The target was the vertebrate large ribosomal subunit protein mL53.

Target sequence: MAAPKALINLKAVKEIAVQFCPFLRNVRATREFLARVNVERVRKTNYACVLRTDVRHDGSAPCVTVSFNDDEKLVMKSERLLCEEMLSAVQKLCQQKEPPSDTKK

Starting antibody Fv, numbered sequentially along each chain: VH: QVQLQQSGTELMRPGASVKISCKAFGYTFSLYPMNWMKQRPGQGLDWIGYIFAFNNKNTNNRKFKGKATLTVDRSSSTAYMELSSLTSEDSAVYYCARLGDDYGALDYWGQGTLVTVSA VL: DIVLTQSPTYLAVSLGQRATISCRASESLYYKGYNYLHWYQQKPGQPPKLLIYRASTLASGIPARFSGSGSRTDFTLTINPVETDDVATYYCQQALRLPLTFGSGTKLEIK

Folding the sequences together gives this model.
């Protein structure tokens, strides 16, 4: 399994939605995941990918939902996951769903 | 290291508006809610509200609805609080404070901004 | 709104002795394994500084002579032994419900 380091390719991703309650829950991994996907190096791989957040006050557990262009979703209950585990899962699906490489002139 | 630096003392007339700033250093500003507190001399602390810079979500204490407006400038990592229609009741020290990692406490505070409204 | 009642309002303690500060909440602050009660120290002319979070966990860089205990509605901050550097006003704060609320403060002095 290749290491998913900081390089995530979002070509196959339509939306990433992050929901968390920082007042009452452990959101460290969720916050780190959001930081890691919101860097320009990652965003430029697909500017059409929507990155959405919802700060809650109800004590609900954090959740990251990745929606792919093929309408498949990856739902991660991020309170119990390390950031690297989440990045690895996303990268694996992104690689499996990656469209053919762009043809350069 | 995390640091919050607030703007300086304000001397204001009744009915005016004032906007005070809180510049963040040493952390990813947009990912931590920024809170504001009011402390009148010799008195305790009132929570005004918070703003989450990532999506501009904010929530104010009902007690300050119409009085305090919270905004952010993500490019400069700066939070702002505007106080409108100032009265002597608004004379206080105002603090910004970050909602911290993993425990929901206010772990770093600005040095405070004194606002004095003339009678 | 959750009301936090601190006692005493003023506390004078001899150097080297134990100081005990109480905070009582108008409703339980317990939620899913934790008590959402935090303690702050505020020295004259300075902002508050976080001491204890979630009732009993010491914040980074805070000396072990500070400790927190209690559960649900009754909480205690203990300073043992008291040193000259501890002259300050101490506040409890609840984070369970918005609006966030603070206790009225306990001013600690050295006899």
């Amino acid at each position: 399994m290749a290491a998913p380091k900081a390089l995530i390719n979002l070509k196959a991703v339509k939306e990433i939605a992050v929901q968390f309650c920082p007042f009452l829950r452990n959101v460290r991994a969720t916050r780190e995941f959001l930081a890691r996907v919101n860097v320009e190096r990652v965003r430029k791989t697909n500017y059409a990918c929507v990155l959405r957040t919802d700060v809650r006050h109800d004590g609900s557990a954090p959740c990251v939902t990745v929606s792919f262009n093929d309408d498949e979703k990856l739902v991660m209950k991020s309170e119990r996951l390390l950031c690297e585990e989440m990045l690895s899962a996303v990268q694996k699906l992104c690689q499996q769903k990656e469209p053919p490489s762009d043809t350069k002139k | 290291q995390v640091q919050l630096q607030q703007s300086g003392t304000e001397l204001m007339r009744p009915g005016a508006s004032v906007k005070i700033s809180c510049k963040a250093f040493g952390y990813t500003f947009s990912l931590y809610p920024m809170n504001w507190m009011k402390q009148r001399p010799g008195q305790g602390l009132d929570w005004i509200g918070y703003i989450f810079a990532f999506n501009n979500k904010n929530t104010n204490n009902r007690k300050f609805k119409g009085k305090a407006t919270l905004t952010v400038d993500r490019s400069s990592s700066t939070a702002y609080m505007e106080l409108s229609s100032l009265t002597s009741e608004d004379s206080a020290v105002y603090y910004c404070a970050r909602l911290g990692d993993d425990y929901g406490a206010l772990d770093y505070w600005g040095q405070g901004t004194l606002v004095t409204v003339s009678a | 709104d959750i009301v936090l009642t601190q006692s005493p309002t003023y506390l004078a303690v001899s150097l080297g002795q134990r100081a005990t500060i109480s905070c009582r909440a108008s409703e339980s602050l317990y939620y899913k394994g934790y008590n959402y009660l935090h303690w702050y120290q505020q020295k004259p002319g300075q902002p508050p500084k976080l001491l204890i979070y979630r009732a009993s966990t010491l914040a980074s860089g805070i000396p072990a002579r500070f400790s927190g205990s209690g559960s649900r509605t009754d909480f205690t901050l203990t300073i043992n032994p008291v040193e000259t550097d501890d002259v300050a006003t101490y506040y409890c704060q609840q984070a369970l419900r918005l609006p966030l609320t603070f206790g009225s403060g306990t001013k600690l002095e050295i006899k």

All structures and outcomes here were computed by prediction, and real binding may differ.

## Trial 1: heavy Gly104Met + light Leu96Lys

The starting design served as the template, the best design so far. Heavy Gly104 in CDR-H3 grazed target Pro22 and Phe23, and light Leu96 in CDR-L3 packed on target Leu24. Predicted affinity stayed about level, so the template was kept. The methionine lay against target Phe23, Leu24 and Arg25, while the lysine only brushed Leu24. Added hydrophobic contact at one position may have offset its loss at the other.

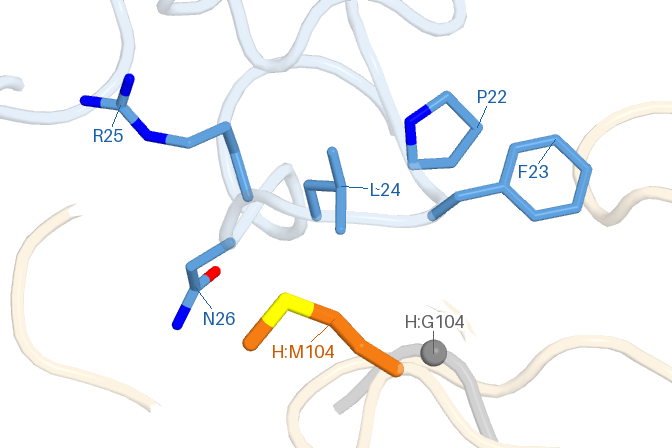
Heavy Gly104Met near target Pro22 through Asn26, with the old side chain gray, the new one orange and target residues blue. Here and below, any dashes link polar atoms that lie close in one sampled model; the description keeps to bonds found in a majority of the models.

## Trial 2: heavy Phe52Leu + light Leu98Ala

Heavy Phe52 in CDR-H2 rested on the target strand residues Phe20 and Val55, and light Leu98 in CDR-L3 on target Phe23 and His57. The replacements loosened the predicted hold and were dropped. The leucine kept Val55 but lost Phe20, and the alanine hardly reached His57. Both shed hydrophobic contact, although neither could be blamed separately.

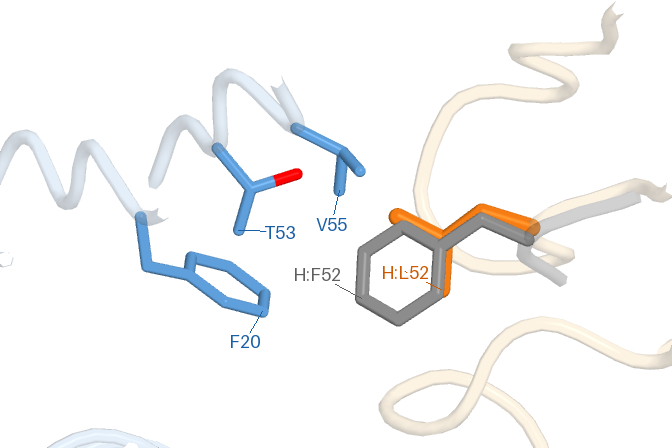
Heavy Phe52Leu with target Phe20, Thr53 and Val55.

## Trial 3: heavy Leu99Val + light Leu98Phe

Heavy Leu99 in CDR-H3 covered target Pro22 and Phe23, next to light Leu98 on Phe23 and His57. The pair made a better predicted binder and became the template. The valine retained only Phe23, while the phenylalanine kept both partners. Heavy Pro33 now met target Pro22 and Phe23, and heavy Asn35 met Phe23, though heavy Tyr50 lost target His57. Repacking around Phe23 plausibly accounted for the gain.

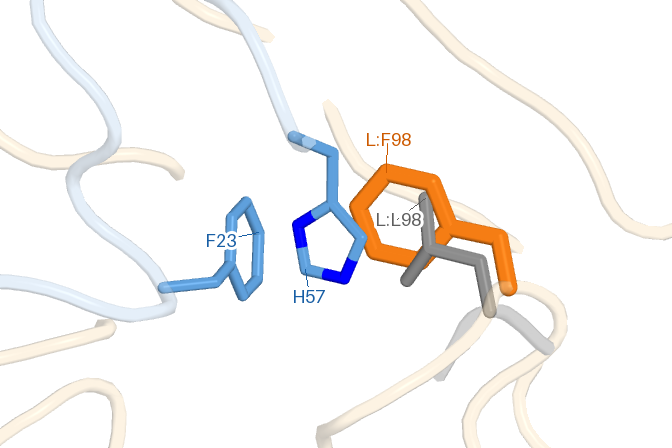
Light Leu98Phe with target Phe23 and His57.

## Trial 4: heavy Asp101Asn + light Phe98Tyr

Heavy Asp101 in CDR-H3 lay against Arg28 and formed a salt bridge with Arg31, both on a target helix. Light Phe98 touched target Phe23 and His57. The predicted outcome was a large loss, and the template stood. Asparagine offered Arg31 a neutral hydrogen bond in place of the salt bridge, and tyrosine kept only His57. Losing a negative charge beside the arginines probably contributed.

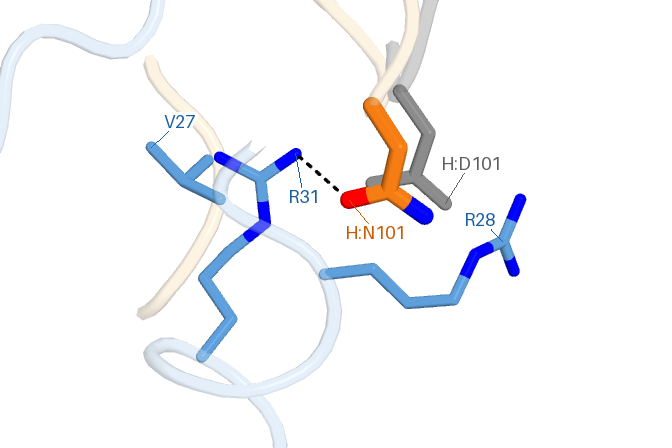
Heavy Asp101Asn with target Val27, Arg28 and Arg31.

## Trial 5: heavy Asp101Trp + light Phe98Gln

These replacements again altered the acid facing target Arg28 and Arg31 and the ring on target Phe23 and His57. The modeled complex suggested much looser binding, and neither was retained. Tryptophan lay on Arg28 without a salt bridge, while glutamine hydrogen-bonded to His57 but left Phe23. New contacts elsewhere, including a salt bridge from heavy Lys57 to target Asp54, apparently could not compensate.

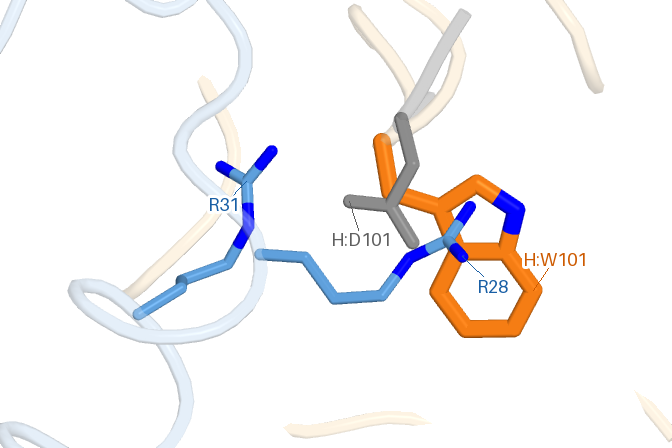
Heavy Asp101Trp with target Arg28 and Arg31.

## Trial 6: heavy Phe54Trp + light Phe98Trp

Heavy Phe54 in CDR-H2 sat between target helix residues Leu34 and Asn38 and strand residues Leu51 and Thr53. Light Phe98 lay on target Phe23 and His57. Predicted affinity fell, so the template remained. Both tryptophans preserved those contacts, and heavy Trp54 added a hydrogen bond to the Leu51 backbone. The contacts did not explain the decline.

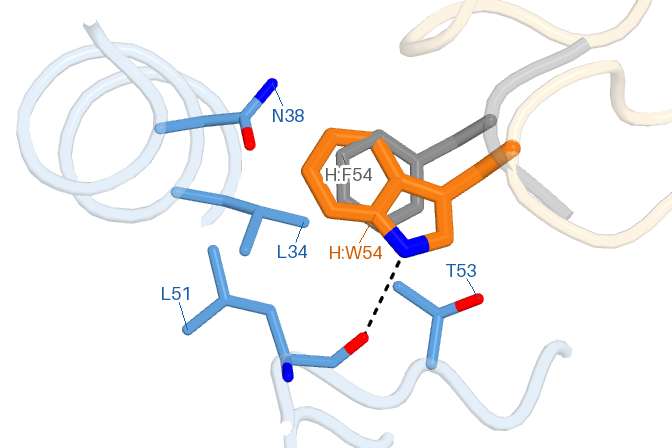
Heavy Phe54Trp with target Leu34, Asn38, Leu51 and Thr53.

## Trial 7: heavy Tyr32Leu + heavy Asp101Glu

Heavy Tyr32 in CDR-H1 leaned on target Arg31, the salt-bridge partner of heavy Asp101. The predicted hold was about as before, and the template was unchanged. Leucine still packed on Arg31, while glutamate bridged to both Arg28 and Arg31 and made a backbone hydrogen bond with target Val27. Heavy Leu31 lost its backbone bond to Arg31. Preserving the charge seemed to make the longer side chain tolerable.

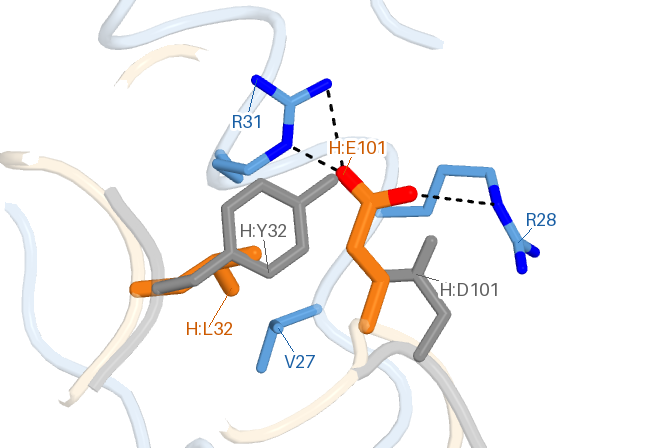
Heavy Asp101Glu + heavy Tyr32Leu with target Val27, Arg28 and Arg31.

## Trial 8: heavy Asp101His + light Phe98Tyr

In the template, heavy Asp101 engaged target Arg28 and Arg31, and light Phe98 engaged target Phe23 and His57. The variant was a far poorer predicted binder and was discarded. Histidine, usually uncharged, touched only Arg28, and tyrosine again lost Phe23. This fitted a preference for an acid, but the tyrosine shared with trial 4 could also have been costly.

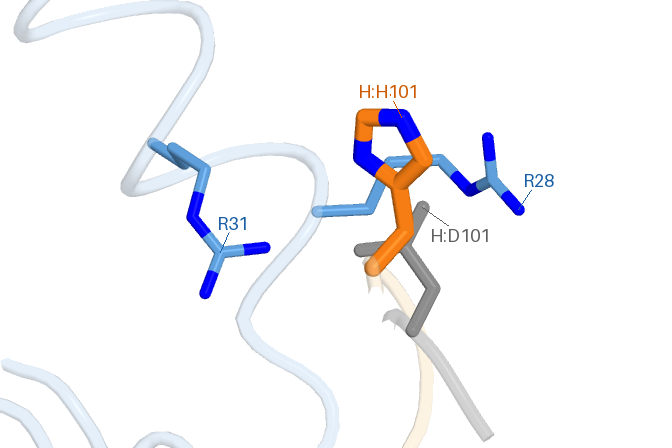
Heavy Asp101His with target Arg28 and Arg31.

## Trial 9: heavy Tyr50Leu + light Tyr36Arg

Heavy Tyr50 in CDR-H2 packed on target Phe23. Light Tyr36 in CDR-L1 packed on target Leu24 and hydrogen-bonded to its backbone. The result was a large predicted loss, leaving the template in place. No reliable bound arrangement emerged, so new contacts could not be assigned. Removing both rings from this hydrophobic loop, while adding positive charge near target Arg25, may have undermined docking.

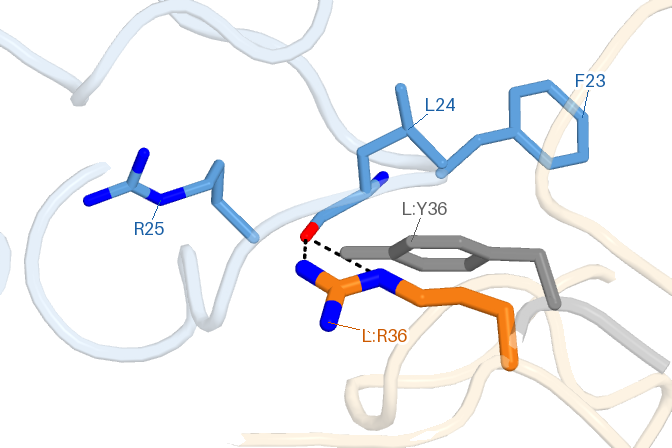
Light Tyr36Arg with target Phe23, Leu24 and Arg25.

## Trial 10: heavy Pro33Leu + heavy Asn55His

Heavy Pro33 in CDR-H1 touched target Pro22 and Phe23. Heavy Asn55 in CDR-H2 hydrogen-bonded to the backbone and side chain of target Thr53. Modeling suggested looser binding, and the pair was set aside. Leucine additionally reached target Val55, but histidine lost the backbone bond to Thr53. That bond, or the rigidity of proline, may have mattered more than extra packing.

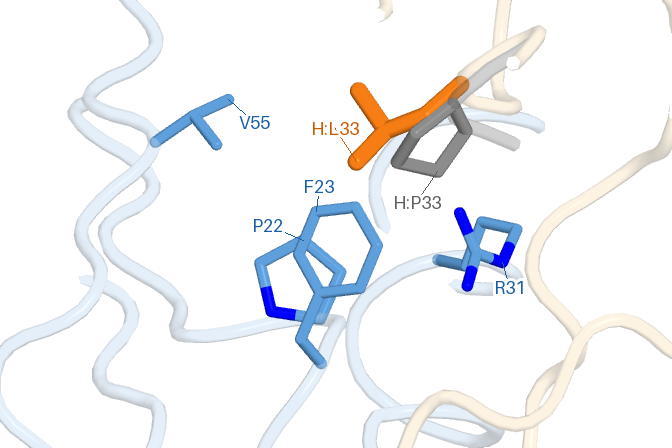
Heavy Pro33Leu with target Pro22, Phe23, Arg31 and Val55.

## Trial 11: heavy Tyr32Glu + light Tyr31Thr

Heavy Tyr32 rested on target Arg31. Light Tyr31 in CDR-L1 lay against target Gly59 and hydrogen-bonded to the backbone of target Asp58. Predicted affinity went down, and the template was retained. Glutamate gained a salt bridge to Arg31, but threonine made no lasting target contact. The lost reach of the light-chain ring may have outweighed the new charge pair.

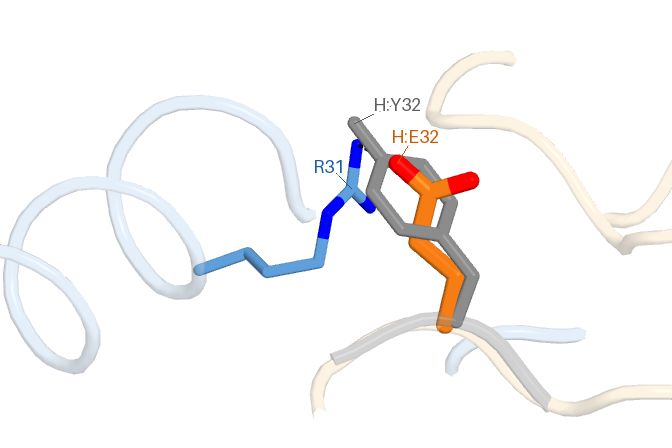
Heavy Tyr32Glu with target Arg31.

## Trial 12: heavy Lys57Phe + heavy Asp101Leu

Heavy Lys57 in CDR-H2 skimmed target Val55, while heavy Asp101 engaged target Arg28 and Arg31. The predicted hold loosened, so neither replacement was kept. Phenylalanine likewise only skimmed Val55, and leucine scarcely met Arg31. Heavy Asp102, however, formed a salt bridge with Arg28. This neighboring acid may have made the loss smaller than in the other trials that removed the charge.

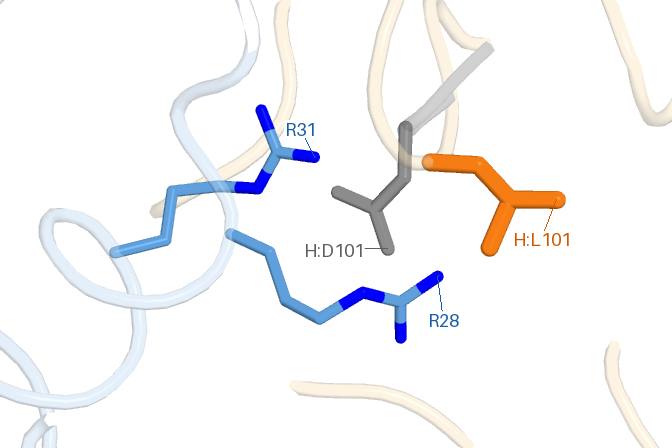
Heavy Asp101Leu with target Arg28 and Arg31.

## Trial 13: heavy Tyr50Leu + light Leu96His

Heavy Tyr50 contacted target Phe23, and the backbone of light Leu96 hydrogen-bonded to target His57. The variant was predicted to bind far more poorly and was dropped. As in trial 9, the complex could not be modeled with confidence. The shared Tyr50Leu suggested that Phe23 needed this aromatic partner, although that replacement was never tested alone.

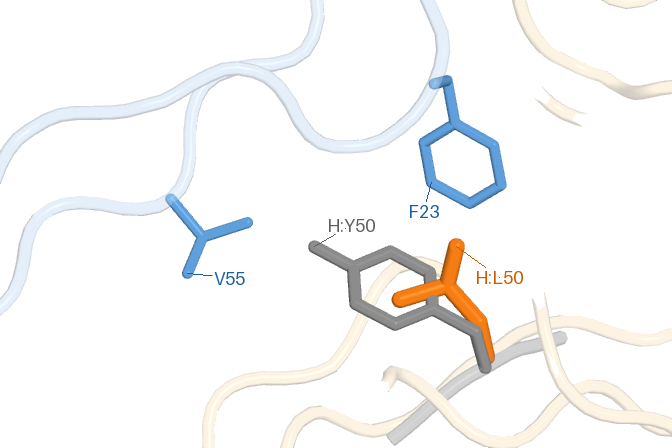
Heavy Tyr50Leu with target Phe23 and Val55.

## Trial 14: heavy Asn55Tyr + light Tyr31Asn

Heavy Asn55 hydrogen-bonded to target Thr53, and light Tyr31 engaged target Asp58 and Gly59. The predicted outcome was a loss, and the template stood. The new tyrosine traded the Thr53 bonds for packing on target Val55, while heavy Phe54 lost target Leu51. The new asparagine only grazed Asp58 and Gly59, though light Lys32 picked up both. Like trials 10 and 11, this hinted that the small amide and the ring each suited its original place.

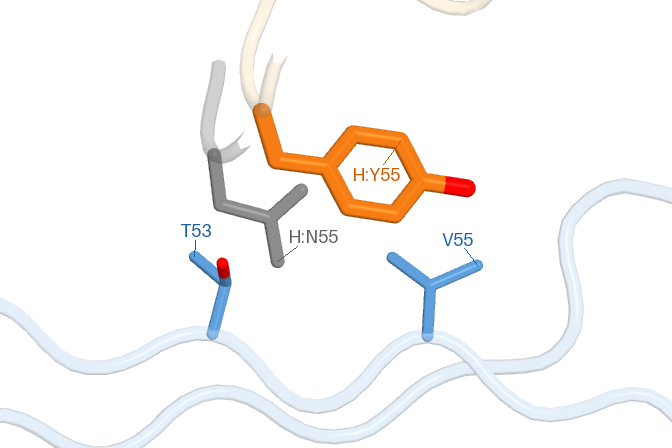
Heavy Asn55Tyr with target Thr53 and Val55.

## Trial 15: heavy Tyr32Phe + light Phe98Gly

Heavy Tyr32 packed on target Arg31, and light Phe98 on target Phe23 and His57. The modeled complex suggested tighter binding, and this variant became the template. Phenylalanine kept Arg31, whereas glycine hardly touched His57. Heavy Lys57 gained a salt bridge to target Asp54, and light Tyr31 reached target Leu24 while losing its bond to Asp58. Heavy Pro33 and Asn35 lost Phe23. These mixed changes did not clearly explain the gain, but a ring at light position 98 was apparently dispensable.

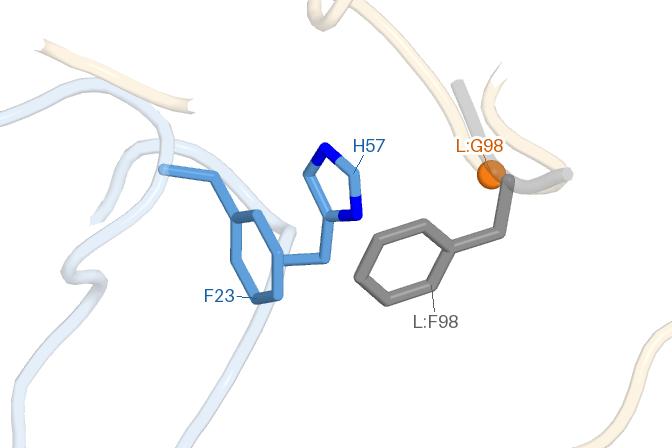
Light Phe98Gly with target Phe23 and His57.

## Trial 16: heavy Leu31Arg + heavy Phe32Trp

Heavy Leu31 in CDR-H1 packed along the target helix at Arg31, Leu34 and Ala35, with a backbone hydrogen bond to Arg31. Heavy Phe32 also touched that arginine. Predicted affinity dropped sharply, and the template was kept. No dependable binding geometry was found. Positive charge beside Arg31 and added bulk against the helix were both plausible causes.

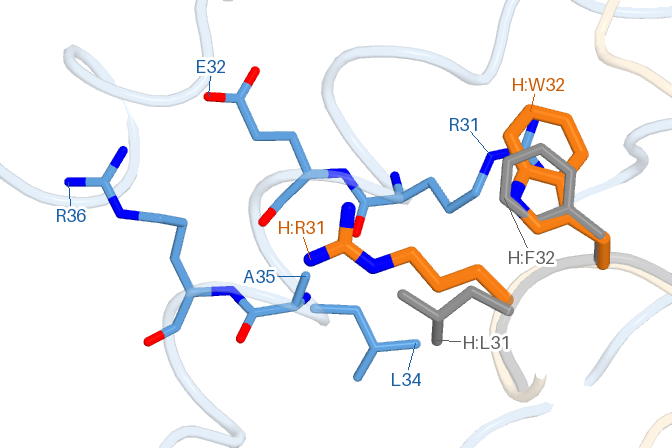
Heavy Leu31Arg + heavy Phe32Trp, laid onto the earlier design's pose, with target Arg31, Glu32, Leu34, Ala35 and Arg36.

## Trial 17: light Arg97Asn + light Leu100Tyr

Light Arg97 and Leu100 in CDR-L3 each just brushed target His57. The replacements left the predicted hold much looser and were rejected. Asparagine had no stable target contact, while tyrosine packed on target Phe23 and His57. Meanwhile, heavy Tyr50, Lys57 and Tyr103 lost target Val55, Asp54 and Leu24, respectively. The larger ring may have displaced contacts elsewhere.

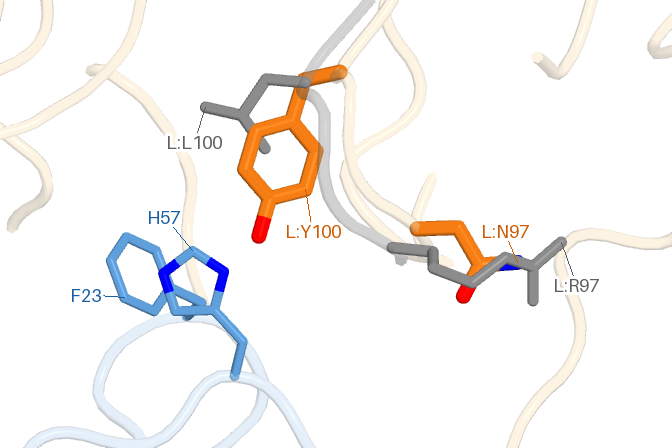
Light Leu100Tyr + light Arg97Asn with target Phe23 and His57.

## Trial 18: light Tyr31Phe + light Ala95Ser

Light Tyr31 packed on target Leu24 and Gly59 and hydrogen-bonded to the Gly59 backbone. Light Ala95 in CDR-L3 made a backbone hydrogen bond to target His57. The pair gave a better predicted binder and became the template. Phenylalanine kept the packing without the hydrogen bond, and serine preserved the bond to His57. The tyrosine hydroxyl thus seemed unnecessary, but the contacts did not account for the improvement.

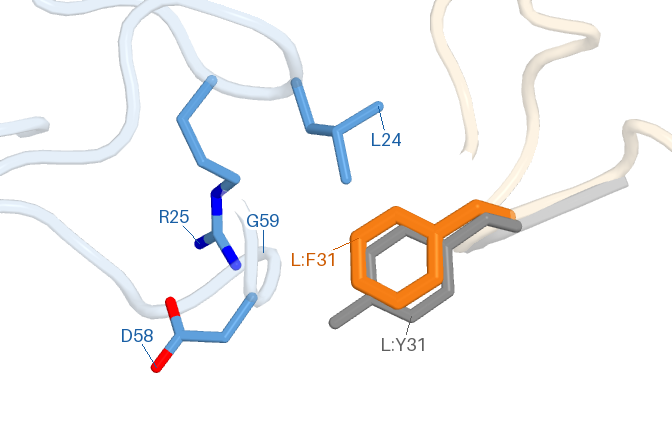
Light Tyr31Phe with target Leu24, Arg25, Asp58 and Gly59.

## What the predictions favored

The best design came from trial 18. It carried heavy Tyr32Phe + Leu99Val and light Tyr31Phe + Ala95Ser + Leu98Gly, had a confidently modeled interface, and was predicted to bind far better than the start.

Final sequence: VH: QVQLQQSGTELMRPGASVKISCKAFGYTFSLFPMNWMKQRPGQGLDWIGYIFAFNNKNTNNRKFKGKATLTVDRSSSTAYMELSSLTSEDSAVYYCARVGDDYGALDYWGQGTLVTVSA VL: DIVLTQSPTYLAVSLGQRATISCRASESLYFKGYNYLHWYQQKPGQPPKLLIYRASTLASGIPARFSGSGSRTDFTLTINPVETDDVATYYCQQSLRGPLTFGSGTKLEIK

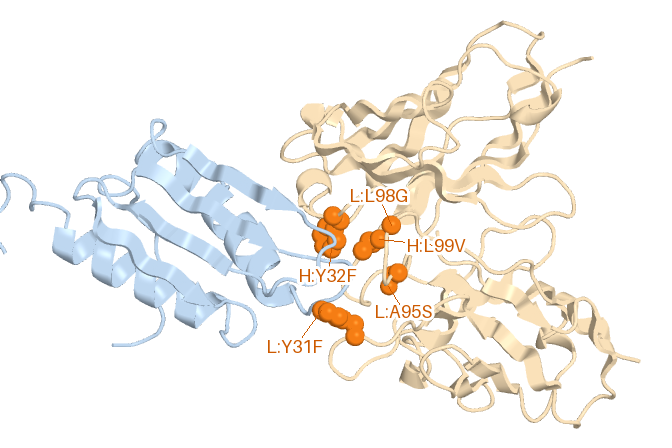
The final complex, with the target pale blue, the binder pale orange and side chains differing from the start as orange spheres.

Because replacements came in pairs, preferences at single positions remained inferences. The predictions favored hydrophobic cover for the target loop at Pro22, Phe23 and Leu24, supplied by heavy Pro33, Tyr50 and Val99 and light Phe31, Tyr36 and Leu96. Light position 98 did not need to be large.

Along the target helix, they favored an acid, aspartate or glutamate, at heavy position 101 facing Arg28 and Arg31, with heavy Leu31 and Phe32 packing alongside. The target strands were best matched by phenylalanines at heavy positions 52 and 54, and by heavy Asn55 bonding to the Thr53 backbone.

The predictions argued against neutralizing heavy Asp101, removing the rings at heavy positions 50 and 52 or light position 31, and placing arginine near the target's own arginines. They also discouraged extra bulk at heavy position 54 or light position 100, where variants fared worse despite added local contacts.